User: What chemical problem does this site on the FAD assembly factor SdhE pose?

Advisor: It mixes hydrophobic side chains with charged groups and exposed backbone, so a binder must cover greasy surface without stranding polar atoms. Every structure and outcome here is predicted by a model, not measured.

User: Here are the sequences.

Target: MNSQDVRLKRAYYRACHRGTKEMDWMLGRFAGAALETMNHDDLTTFEELIALPEPLIDAMLKGAAHADGSMADMIARIRRHHGMDTPTA

Starting nanobody, numbered sequentially: DVQLVESGGGLVQPGGSLRLSCAASESSLSANHIAWYRQGPGEQRELVAVITLGGSKFYADSVKGRFTISRDNAKNMVYLLMSNLRPEDTAVYYCNRIDGRPWGQGTQVTVSS

Where do they meet?

Advisor: In the binder's CDR2, Val50 rests on target Leu56, Phe58 covers target Leu52, Leu56, Met60, Ala67 and Met71, and Tyr59 hydrogen-bonds to target His66, backbone to backbone. The binder's framework Lys64 also meets His66, and its CDR3 Ile98 touches target Pro53. This design is the first incumbent, the best so far, against which variants are judged.

User: What does changing the binder's tyrosine 59 to glutamine do?

Advisor: Predicted binding is essentially unchanged. The backbone bond to target His66 survives, though binder Phe58 loses touch with target Met71. The incumbent stays.

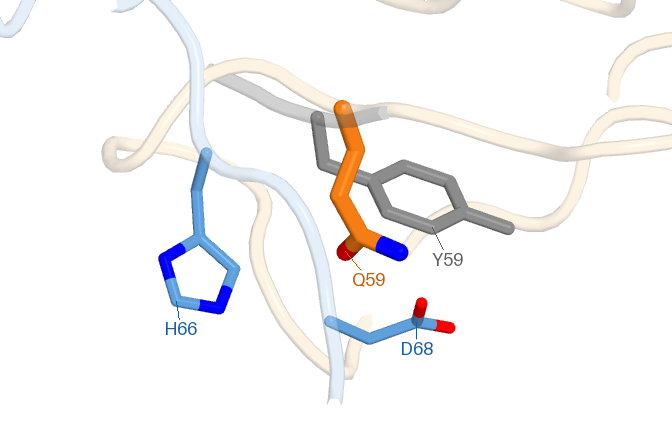
Tyrosine 59 to glutamine near target His66 and Asp68, with the old side chain gray, the new orange and the target blue. Throughout, dashed lines are the polar contacts of just the one model drawn; some don't hold up in repeat predictions, and the text doesn't count them.

User: And aspartate 99 to leucine, in CDR3?

Advisor: It ranks lower. Asp99 has no stable target contact, and the variant cannot be placed with confidence, so contacts do not explain the loss.

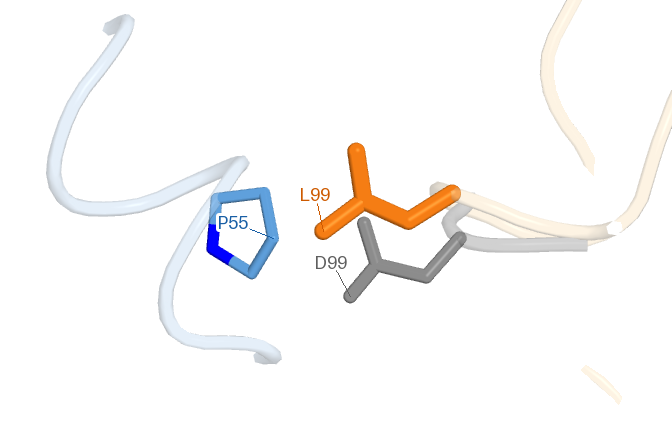
Aspartate 99 to leucine, with target Pro55.

User: What about histidine 33 to tyrosine, in CDR1, with aspartate 99 to tyrosine?

Advisor: Predicted binding is weaker. Neither original residue touches the target consistently, and the variant's position is uncertain, leaving the cause open.

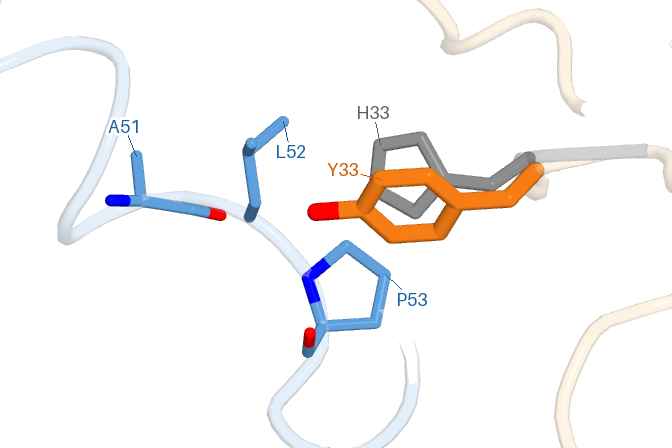
Histidine 33 to tyrosine, with target Ala51, Leu52 and Pro53.

User: Phenylalanine 58 to tryptophan, with aspartate 99 to serine?

Advisor: This comes out behind in the prediction, with no reliable binding mode. Tryptophan may crowd the hydrophobic patch that Phe58 covers, but losing Asp99 could also matter.

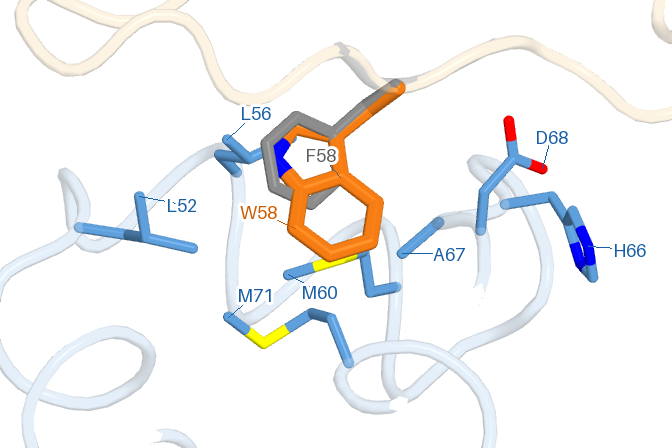
Phenylalanine 58 to tryptophan, with target Leu52, Leu56, Met60 and Met71.

User: How about phenylalanine 58 to leucine and tyrosine 59 to proline?

Advisor: Predicted binding is reduced, and the geometry is unresolved. Proline lacks a backbone NH and could disrupt the pairing with target His66, so leucine cannot be judged separately.

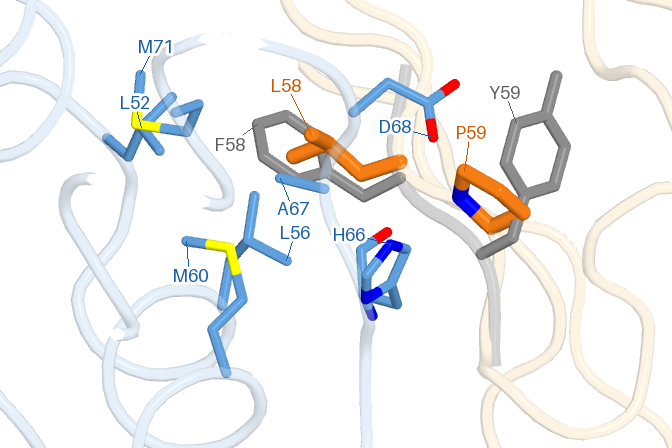
Phenylalanine 58 to leucine and tyrosine 59 to proline, with target Leu56, Met60 and His66.

User: Threonine 52 to tyrosine, in CDR2?

Advisor: The variant is expected to be a weaker binder. Binder Thr52 only grazes target Leu52. A large ring may not fit there, though no dependable structure confirms this.

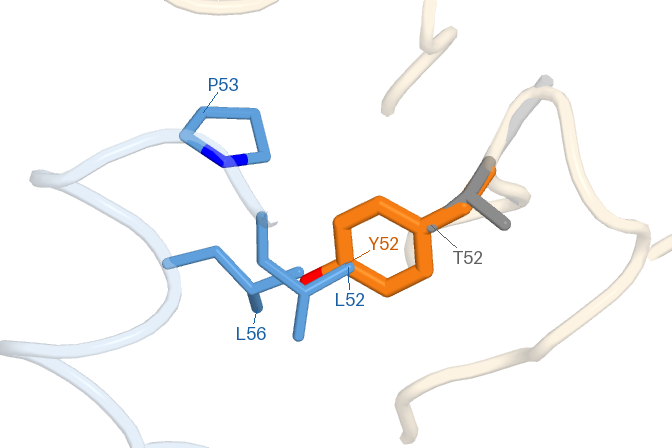
Threonine 52 to tyrosine, with target Leu52, Pro53 and Leu56.

User: What happens with phenylalanine 58 to arginine?

Advisor: It ranks lower, without a trustworthy placement. Putting a charge against the target's leucines and methionines probably costs hydration with little in return.

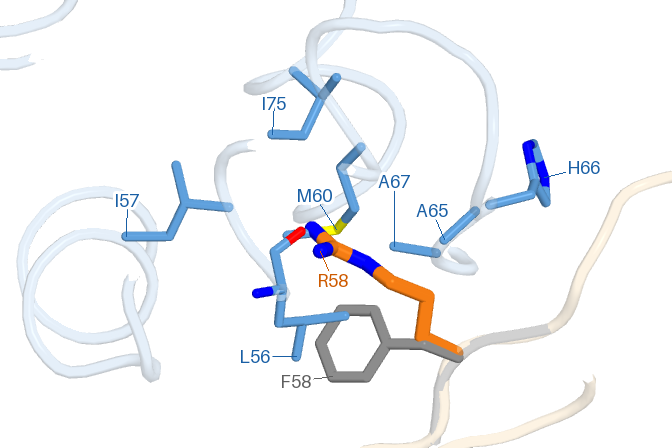
Phenylalanine 58 to arginine, with target Leu56, Met60 and Ala67.

User: Valine 50 to aspartate, together with tyrosine 59 to aspartate?

Advisor: Predicted binding is weaker, and the new contacts are uncertain. A carboxylate seems a poor substitute for valine against target Leu56, but either substitution could be responsible.

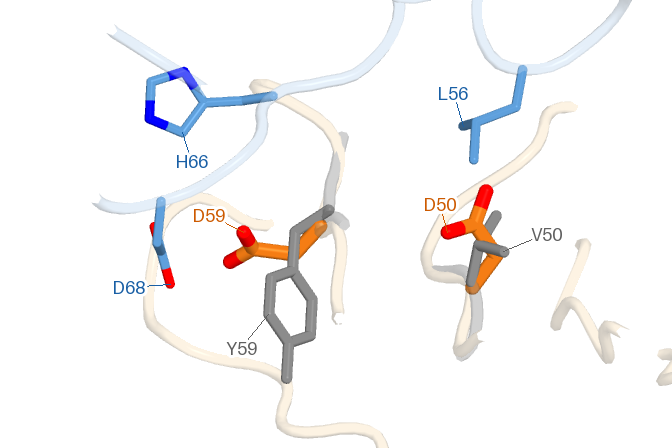
Valine 50 to aspartate and tyrosine 59 to aspartate, with target Leu56 and His66.

User: And histidine 33 to tryptophan with tyrosine 59 to threonine?

Advisor: The pair comes out behind in the prediction. No convincing complex emerges, so the added bulk at 33 cannot be separated from the change beside target His66. The starting design remains the incumbent.

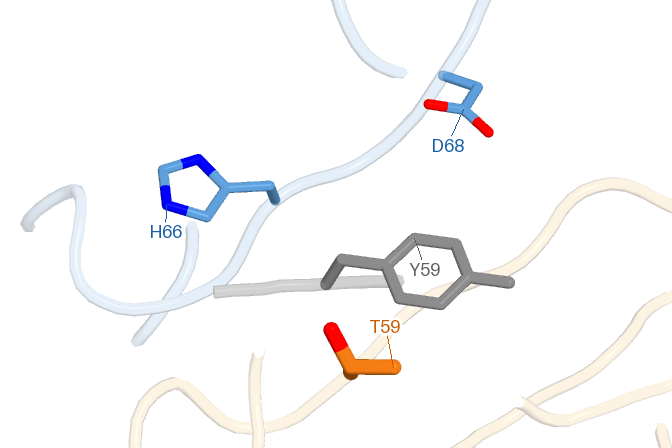
Tyrosine 59 to threonine, with target His66 and Asp68.

User: What does phenylalanine 58 to isoleucine do?

Advisor: Predicted binding is much stronger, and this becomes the incumbent. Ile58 keeps target Leu56, Met60 and Ala67 while giving up Leu52 and Met71. Other binder residues take over: His33 meets target Leu52, Ser56 meets target Met71, and Thr52 gains a hydrogen bond to target Glu48. The compact, branched side chain may let the surrounding loops settle closer.

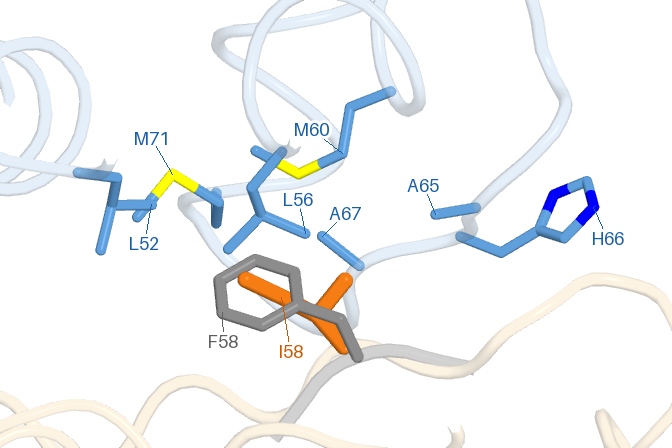
Phenylalanine 58 to isoleucine, with target Leu52, Leu56, Met60, Ala67 and Met71.

User: From there, glycine 54 to histidine with isoleucine 58 to tyrosine?

Advisor: It ranks far lower and has no well-defined placement. Binder Gly54 just brushes target Glu48, and Ile58 sits on the hydrophobic patch. Added bulk at either could interfere.

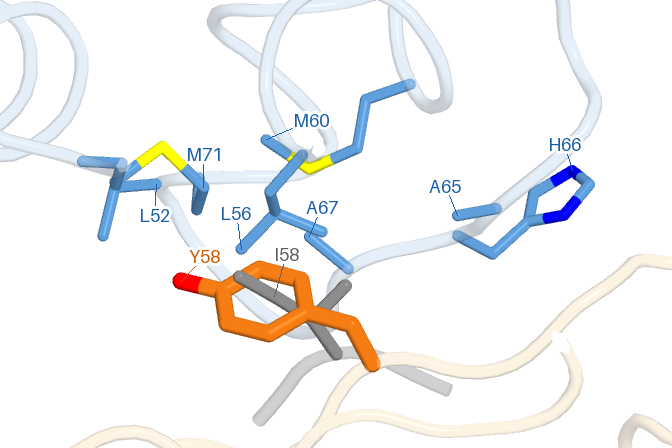
Isoleucine 58 to tyrosine, with target Leu56, Met60 and Ala67.

User: Leucine 53 to isoleucine, in CDR2?

Advisor: The two designs rank about level. Both side chains only skim target Glu48, so branching seems to matter little here. The incumbent keeps Leu53.

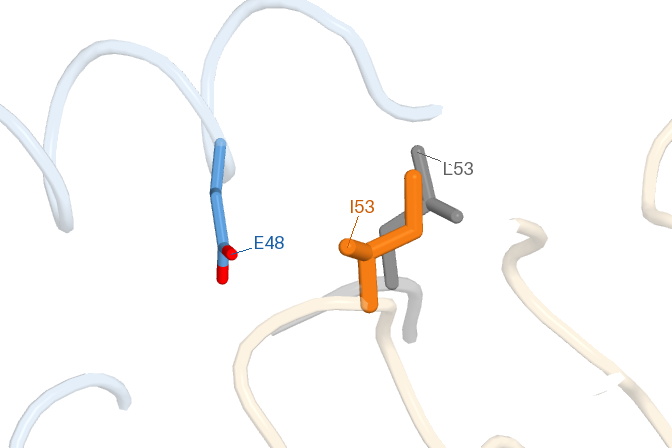
Leucine 53 to isoleucine, with target Glu48.

User: What about isoleucine 58 to tyrosine alone?

Advisor: Predicted binding is greatly reduced, so this substitution is enough for a large loss without His54. The arrangement is uncertain, but the ring may undo isoleucine's close fit while pushing a hydroxyl into greasy surroundings.

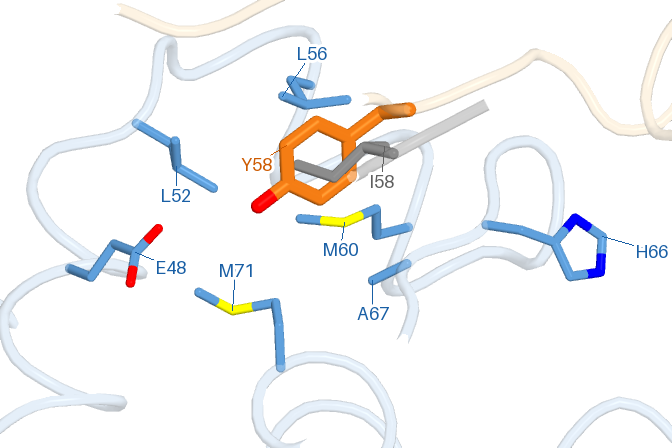
Isoleucine 58 to tyrosine, with target Leu52, Leu56, Met60 and Met71.

User: Tyrosine 59 to phenylalanine?

Advisor: Predicted binding is about the same, and Tyr59 stays. As with glutamine, the bond to target His66 persists, suggesting that this position works mainly through its backbone.

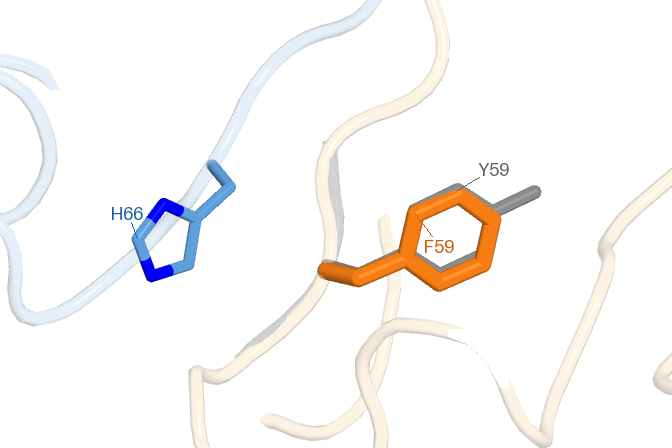
Tyrosine 59 to phenylalanine, with target His66.

User: And isoleucine 58 to aspartate?

Advisor: This is expected to be a far weaker binder, with no credible docking. Target Leu56, Met60 and Ala67 offer a carboxylate no compensating charge, which likely explains the drop.

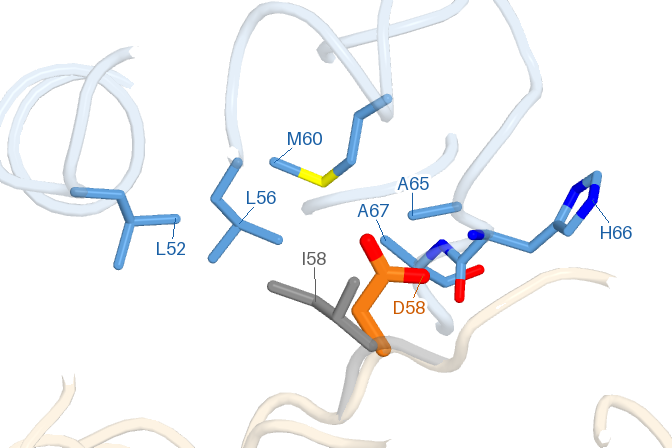
Isoleucine 58 to aspartate, with target Leu56, Met60 and Ala67.

User: How do histidine 33 to phenylalanine and glycine 54 to serine fare?

Advisor: Predicted binding is improved, making this the incumbent. Where His33 touched only target Leu52, Phe33 also lies against target Glu48 and Ala51. Ser54 hydrogen-bonds to Glu48 through both backbone and side chain, where glycine hardly reached it. The binder's Leu53 adds a backbone bond to Glu48, and its Ile58 gains target Leu52. Both substitutions look useful, but neither is tested alone.

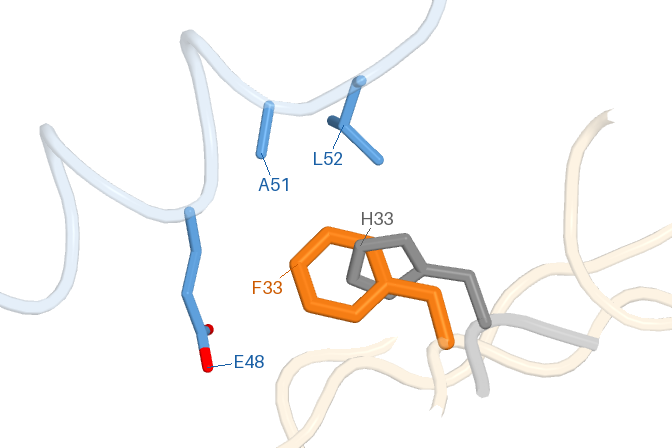
Histidine 33 to phenylalanine, with target Glu48, Ala51 and Leu52.

User: Which design is best overall?

Advisor: That one, carrying Phe33, Ser54 and Ile58. It ranks far above the start, and its predicted interface is confident.

Final sequence: DVQLVESGGGLVQPGGSLRLSCAASESSLSANFIAWYRQGPGEQRELVAVITLSGSKIYADSVKGRFTISRDNAKNMVYLLMSNLRPEDTAVYYCNRIDGRPWGQGTQVTVSS

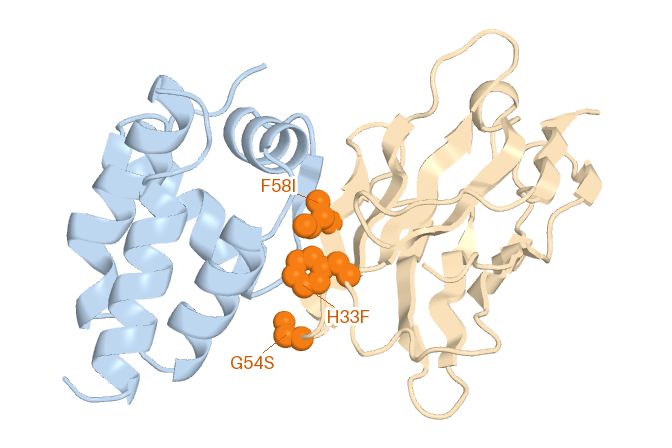
The final complex, target pale blue and binder pale orange, with side chains that differ from the start as orange spheres.

User: So what does this target want from a binder?

Advisor: The predictions favor a compact hydrophobic side chain at binder position 58, with isoleucine the best tried, against target Leu52, Leu56, Met60 and Ala67. Around it, binder Phe33, Leu47, Ser56 and Ile98 cover target Leu52, Leu56, Met71 and Pro53, respectively.

They also favor hydrogen bonds on both flanks. Target Glu48 takes them from the binder's small polar Thr52 and Ser54 and the backbone of Leu53. Binder Lys57, Tyr59 and Asp61 pair their backbones with target Asp68, His66 and Ala64, and position 59 tolerates glutamine or phenylalanine.

They disfavor charge or tyrosine at binder position 58, and tyrosine at 52. Every variant replacing binder Asp99 also ranks lower, for unclear reasons. Tryptophan at 33 or 58, tyrosine at 33, aspartate at 50 and proline at 59 appear only in losing pairs, so the case against them is less certain.